# Substitutions in a minibinder against a DUF4268 protein

The target is a DUF4268 domain-containing protein from Bacteroidota.

Target sequence: MFSREEKKQLNTLFFQQFTQHMSSHKIVGGGGKNWDAYKTGIKGLYFRILTQPKVTLAIDLQFKDESIRELVYDQFCELRRLLASEWNEEPVYEKNTVYISGEPLSRISVSLDQVYFYNQEQWPEIMEWLEHKLVGLDSFWDTTGDILKDLVR

Starting binder sequence: SFAELVKMLRDALDDYPEVVDMVFQYLFGGDAEGYTLEDIDEFAASIKEDLGPELADEIDEVAEAYKSQ

All structures and binding changes described here are computed predictions, not experimental observations.

## Variant 1

With E18H, D21E and F28Y in the binder's second helix, predicted affinity falls sharply. Originally, Glu18 rests against target Ala37, Phe28 lies against target Lys8, and Asp21 forms a salt bridge with target Arg48 and a hydrogen bond to target Tyr99. Glutamate keeps the charge at position 21 but may reach too far for these partners. The variant cannot be placed reliably, so its contacts are unknown.

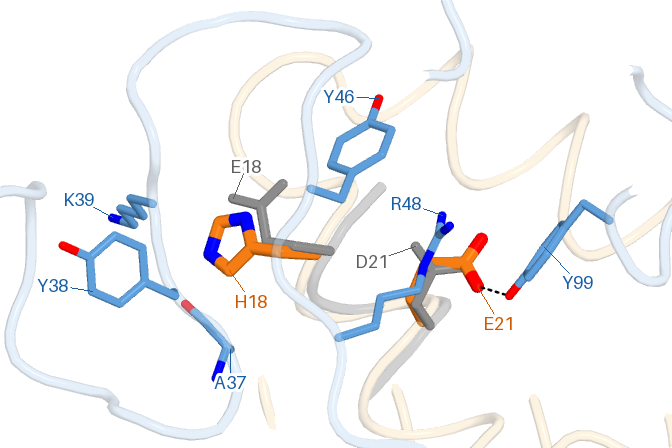
D21E and E18H near target Ala37, Arg48 and Tyr99, with old side chains gray, new ones orange and target residues blue. Each close-up shows one of several predicted models, with close polar atoms joined by dashes; the discussion ignores those that don't recur across predictions.

## Variant 2

E18W, L27Y and G29H bring a large predicted loss. In the starting binder, Glu18 meets target Ala37, Leu27 grazes target Lys8, Asn11 and Thr12, and loop residue Gly29 lightly contacts target Asn11, Thr51, Gln52 and Tyr118. Each substitution adds a ring, so crowding is plausible, but no dependable bound structure emerges to show it.

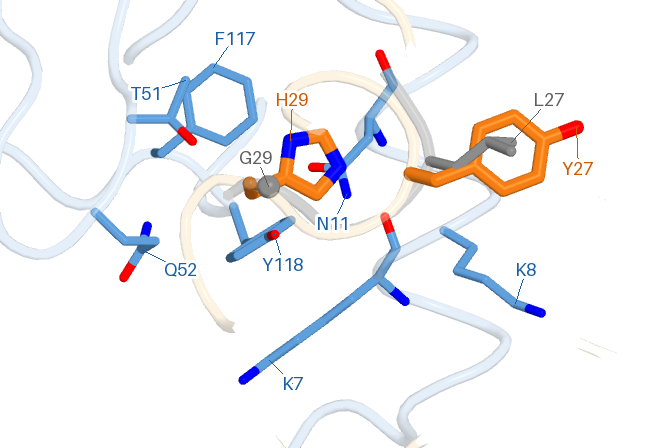
G29H and L27Y, overlaid on the earlier pose, near target Lys8, Asn11, Thr51 and Gln52.

## Variant 3

Together, P17A, Q25E and Y26Q are predicted to destabilize the complex severely. Beforehand, binder Pro17 sits against target Tyr46, binder Gln25 hydrogen-bonds to target Thr51, and binder Tyr26 contacts target Thr12, Phe15 and Asp36. Glutamate at position 25 removes a hydrogen-bond donor and puts a charge near the nonpolar target Phe15. That could be costly, although the new binding mode is too uncertain to assign a cause.

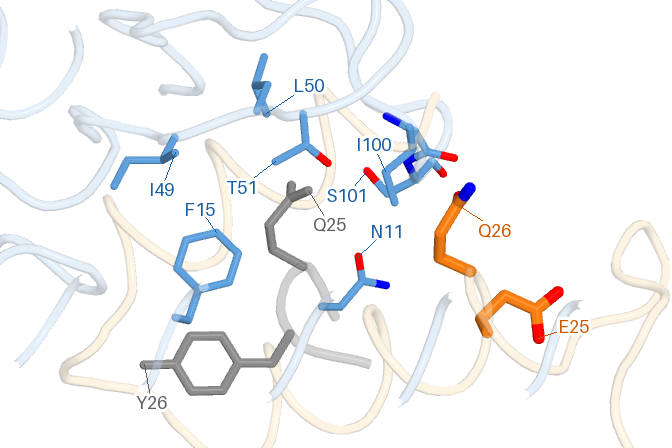
Y26Q and Q25E, overlaid on the earlier pose, near target Phe15, Ile49, Leu50 and Thr51.

## Variant 4

The predicted effect of E18K and Y26I is strongly negative. The first reverses the binder's charge beside target Ala37. The second removes a tyrosine that lies against target Phe15 and hydrogen-bonds to target Asp36, and isoleucine has no polar side-chain group to replace that bond. Either might matter, and the model leaves the variant's position unresolved.

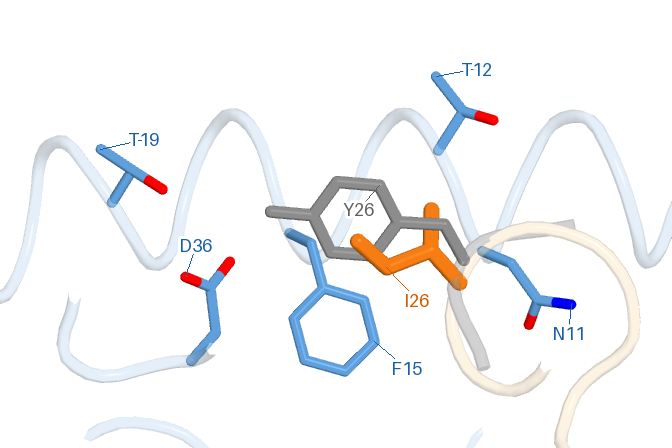
Y26I near target Thr12, Phe15 and Asp36.

## Variant 5

L27R and F28M, at the end of the second helix, are predicted to be harmful. Binder Leu27 and Phe28 both lie near target Lys8, with the phenylalanine making the firmer contact. Arginine could repel that lysine, and methionine offers it no flat ring to rest on. Both ideas are inferences, since the modelled placement is unreliable.

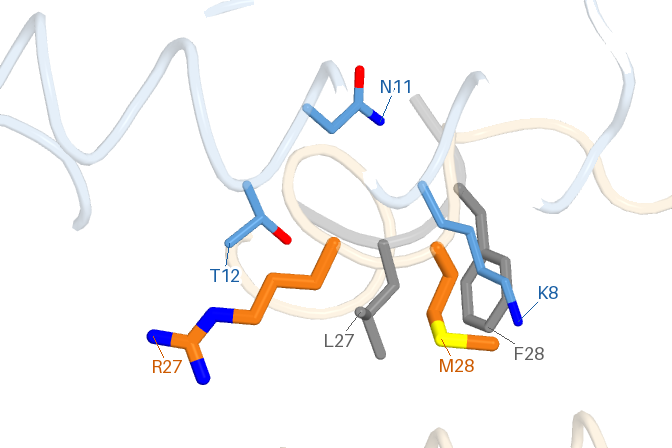
L27R and F28M near target Lys8, Asn11 and Thr12.

## Variant 6

Predicted affinity drops steeply with R10S and E33Y. Arg10, in the binder's first helix, forms a salt bridge with target Glu103 despite lying near the positive target Arg48. Serine is too short to take over, and it carries no charge. Binder Glu33, in a loop, only brushes target Arg4. The lost bridge is a plausible cause, but no trustworthy complex is available to check it.

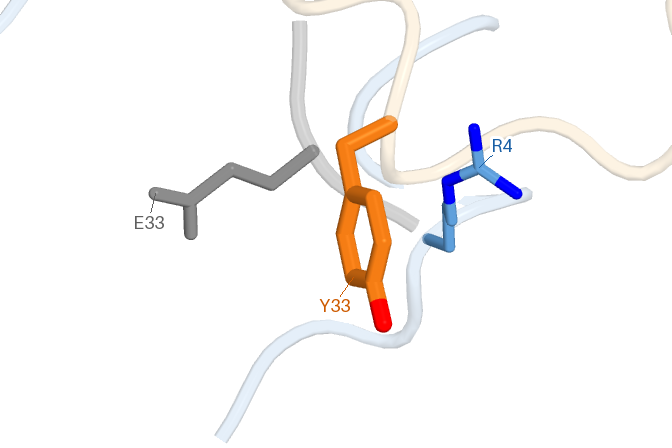
E33Y, overlaid on the earlier pose, near target Arg4.

## Variant 7

A3V, D21E and F28L produce a large predicted loss, again without a well-defined complex. They enlarge binder Ala3 where it meets target Ser101, lengthen binder Asp21 at target Arg48 and Tyr99, and remove the ring beside target Lys8. As in variant 1, positions 21 and 28 change together, so their effects cannot be separated.

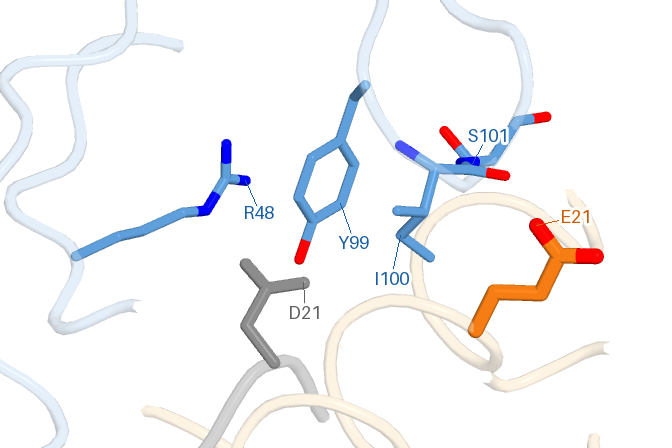
D21E, overlaid on the earlier pose, near target Arg48 and Tyr99.

## Variant 8

L9F and Y26Q give a large predicted gain. Binder Gln26 keeps tyrosine's contact with target Phe15 and its hydrogen bond to target Asp36, which suggests that a slimmer amide is sufficient here. The backbone hydrogen bond with target Thr12 disappears, as does binder Lys7's packing against target Glu103. Binder position 9 has no consistent target contact before or after, though phenylalanine might improve the binder's own packing.

The contacts do not explain the gain or show which substitution supplies it, but Y26Q, also present in variant 3, is evidently not harmful in every combination. Both substitutions carry forward in what is now the best design so far.

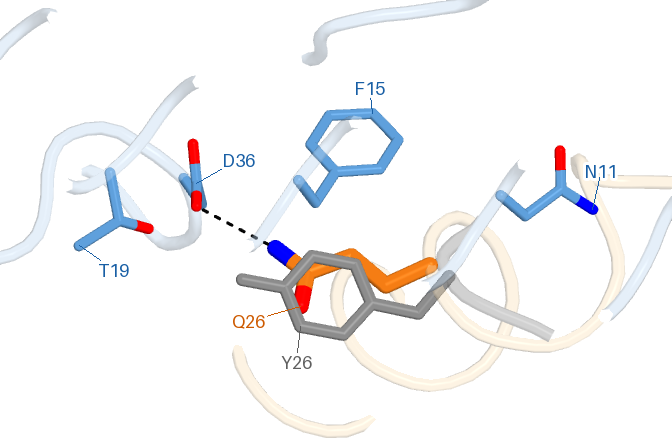
Y26Q near target Phe15 and Asp36.

## Variant 9

With E4K alone, predicted affinity rises. Neither glutamate nor lysine at this first-helix position contacts the target consistently, and binder Val6 loses its contact with target Ile100. The interface therefore offers no direct explanation, although reversing a charge could act at a distance or within the binder. Lys4 joins the best design so far.

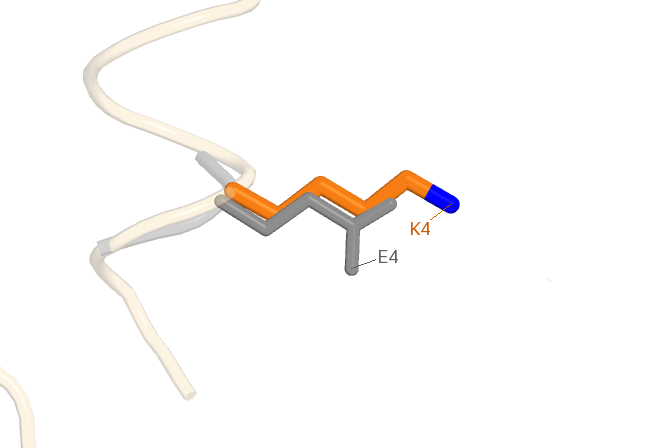
E4K, with no target residue close enough to be drawn.

## Variant 10

K7S is predicted to be harmless, with affinity about level with the best design so far. Both lysine and serine at this binder position just skim target Ser101. Elsewhere, binder Ala3 gains contact with target Ile100, while binder Arg10 loses its bridge to target Glu103 and binder Asp21 stops packing against target Tyr99. The bridge thus seems dispensable here, which weakens the explanation offered for variant 6. Lys7 stays.

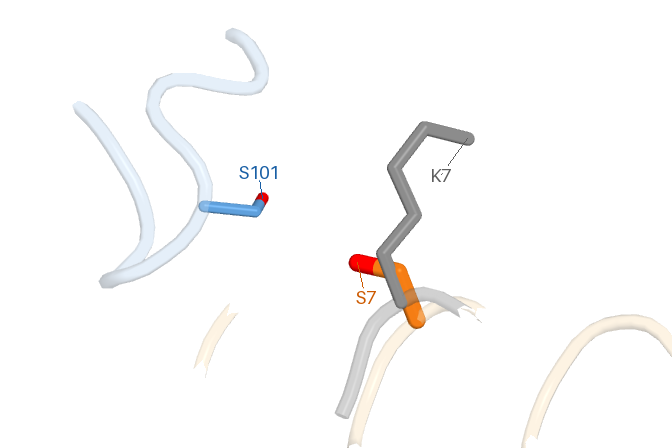
K7S beside target Ser101.

## Variant 11

The pair A12S and P17A is predicted to destabilize the complex greatly. Binder Ala12 has no regular target contact, but serine favors helices less and could loosen the first helix. P17A removes the proline ring from target Tyr46. The variant's placement is uncertain, so neither explanation can be checked.

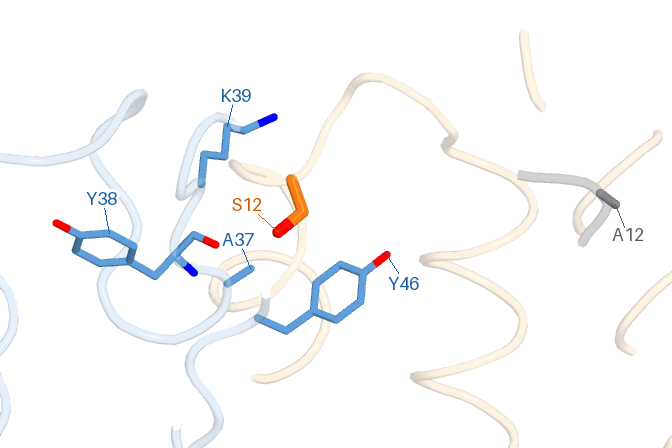
A12S, overlaid on the earlier pose, near target Ala37, Tyr38, Lys39 and Tyr46.

## Variant 12

D14G, A32L and Y35F, all in binder loops, have a negative predicted effect. Gly14 cannot keep aspartate's salt bridge with target Lys43. Leu32 touches target Ile100 as alanine does, while Phe35 makes only faint contact with target Arg4, where tyrosine sits snugly. Binder Lys7 regains contact with target Glu103, but binder Gln25 loses target Ile49. Weaker contacts with the target's lysine and arginine may account for the loss.

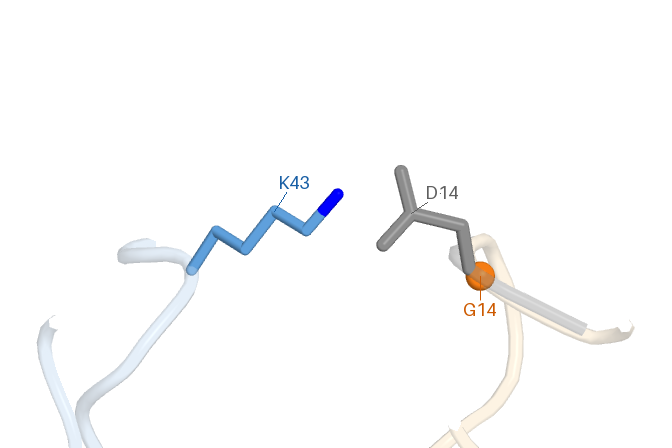
D14G beside target Lys43.

## Variant 13

P17A, E18D and D50E are predicted to be helpful. Binder Ala17 retains little of proline's contact with target Tyr46. Binder Asp18, however, trades glutamate's contact with target Ala37 for packing against target Tyr46 and Lys39, and forms a salt bridge with that lysine. Glu50, in the third helix, gives up a marginal contact with target Asn34. Binder Asp15 also gains a bridge to target Lys43, and binder Lys7 settles against target Glu103.

The shorter acid at position 18 appears well placed for this positive patch, though no variant isolates it. P17A, present in variants 3 and 11, proves tolerable in this company. All three substitutions enter the best design so far.

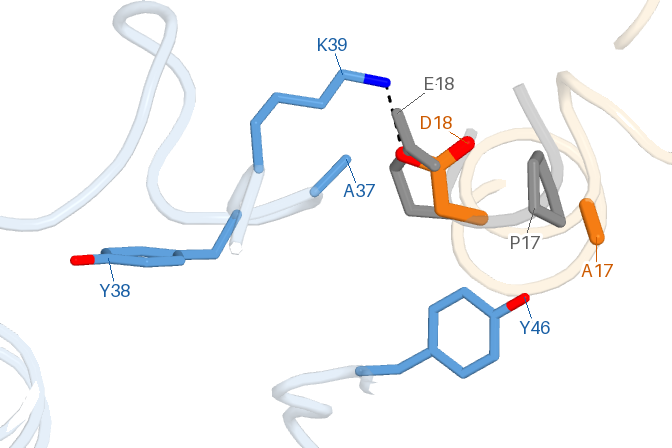
E18D and P17A near target Ala37, Lys39 and Tyr46.

## Variant 14

Predicted affinity falls far below the best design so far with A3K, R10K and E42D. Binder Lys3 keeps target Ser101 and adds Ile100, and binder Asp42 preserves the salt bridge to target Lys8. Binder Lys10 still pairs with target Glu103 but lacks arginine's packing against target Tyr99. Binder Lys7 and Gln25 also lose contact with target Glu103 and Ile49, respectively. Since the bridges survive, side-chain shape may matter as well as charge.

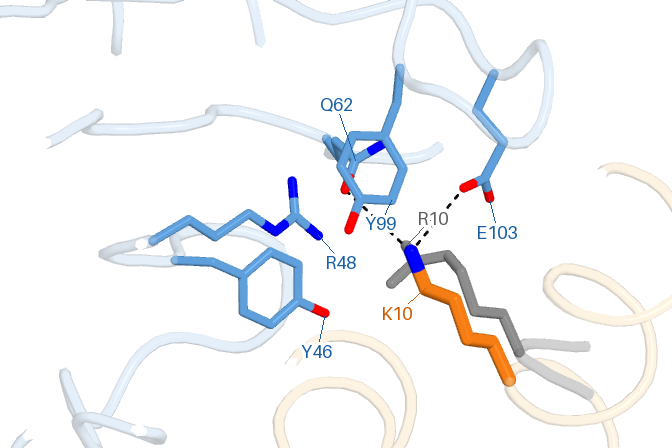
R10K among target Arg48, Tyr99 and Glu103.

## Variant 15

Q25E and Y35R are predicted to be very harmful. Binder Glu25 keeps contact with target Leu50 but loses Ile49, and hydrogen-bonds to target Tyr99 instead of Thr51. Binder Asp21 in turn loses its own bond to that tyrosine. Binder Arg35 only grazes target Arg4, possibly through repulsion, and a new bridge from binder Lys7 to target Glu103 does not compensate. Q25E also appears in variant 3, whose other substitutions are now both retained, making it a likely but unproven contributor.

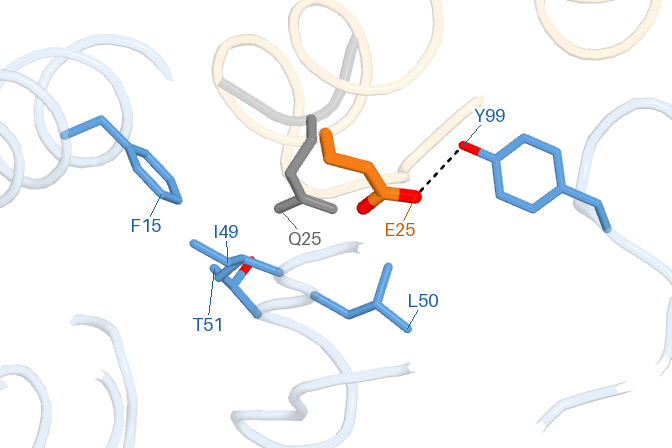
Q25E near target Ile49, Leu50, Thr51 and Tyr99.

## Variant 16

E33A leaves predicted affinity essentially unchanged. Binder Glu33 has no persistent target contact in the best design so far, and Ala33 makes a hydrogen bond to target Arg4 through its backbone. The acidic side chain appears to contribute little, and the substitution is not kept.

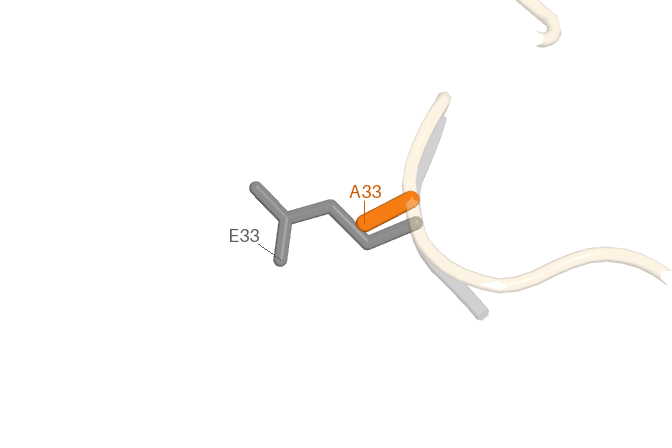
E33A, with no target residue close enough to be drawn.

## Variant 17

A large predicted loss follows Y35D and D39R. Binder Asp35 loses tyrosine's contact with target Arg4. In the third helix, binder Arg39 gives up aspartate's bridge to target Lys8 and lies against the like-charged target Arg4. The binder shifts, gaining contacts with target Ser101 and Glu103 near its N-terminus, while its Asp15 loses target Lys43 and its Asp18 loses target Tyr46. Disruption at one edge seems to spread across the interface.

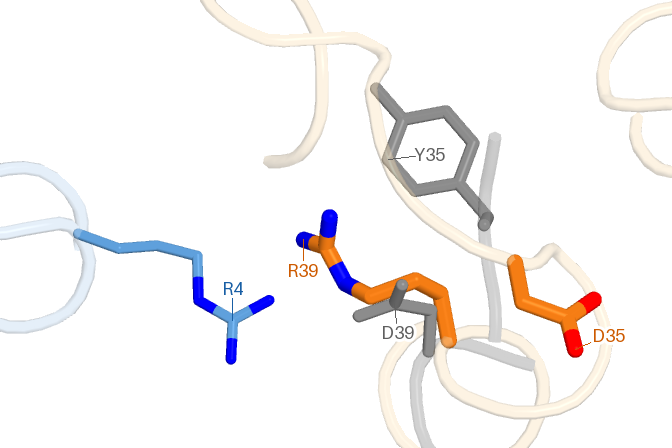
D39R and Y35D near target Arg4, with the old binder overlaid on the new pose.

## Variant 18

The predicted effect of A3I, D15Y and D21N is strongly negative. Isoleucine adds bulk beside target Ser101. The other substitutions remove the charges that pair binder Asp15 with target Lys43 and binder Asp21 with target Arg48. Losing those bridges is a reasonable explanation, but the variant's position on the target cannot be determined with confidence.

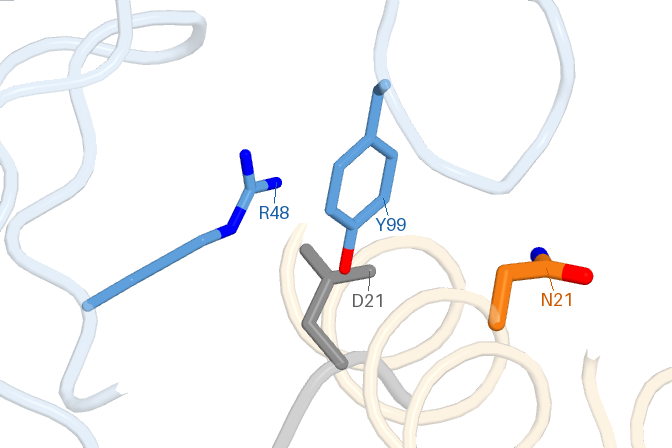
D21N, overlaid on the earlier pose, near target Arg48 and Tyr99.

## The final design

The best design overall is variant 13, carrying E4K, L9F, P17A, E18D, Y26Q and D50E. Its predicted affinity is far above that of the starting binder, and its interface is modelled with confidence.

Final binder sequence: SFAKLVKMFRDALDDYADVVDMVFQQLFGGDAEGYTLEDIDEFAASIKEELGPELADEIDEVAEAYKSQ

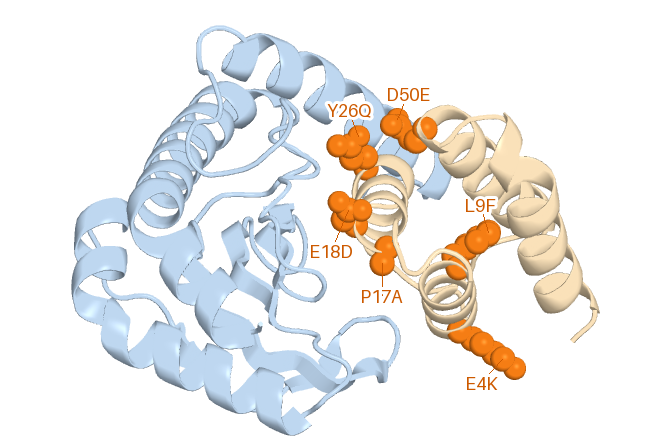
The final complex, with the target pale blue, the binder pale orange and side chains that differ from the start shown as orange spheres.

## What this target wants from a binder

The predictions favor acidic binder residues facing the target's positive groups: Asp14 and Asp15 at target Lys43, Asp18 at target Lys39, Asp21 at target Arg48, and Asp39 and Glu42 at target Lys8. Length may matter too, since the best design has aspartate at both 18 and 21, and variants with glutamate or asparagine at 21 fare poorly.

Along the second helix, the favored side chains are neutral amides at binder positions 25 and 26, hydrogen-bonding to target Thr51 and Asp36. Around them, binder Met22 covers target Asp36 and Ala37, and binder Phe24 meets target Ile100. The predictions also favor binder Phe28 against target Lys8, Tyr35 against target Arg4, Arg10 against target Tyr99 and Glu103, and a small Ala3 at target Ser101. Binder Phe9 and Lys4 accompany predicted gains without consistently touching the target, while positions 7 and 33 tolerate smaller residues.

The predictions argue against removing the paired acids, placing a charge at position 25, adding bulk at positions 27 and 29, or putting positive residues near target Arg4 and Lys8. Most of these preferences come from combined substitutions, so they are firmer as a pattern than for any single position.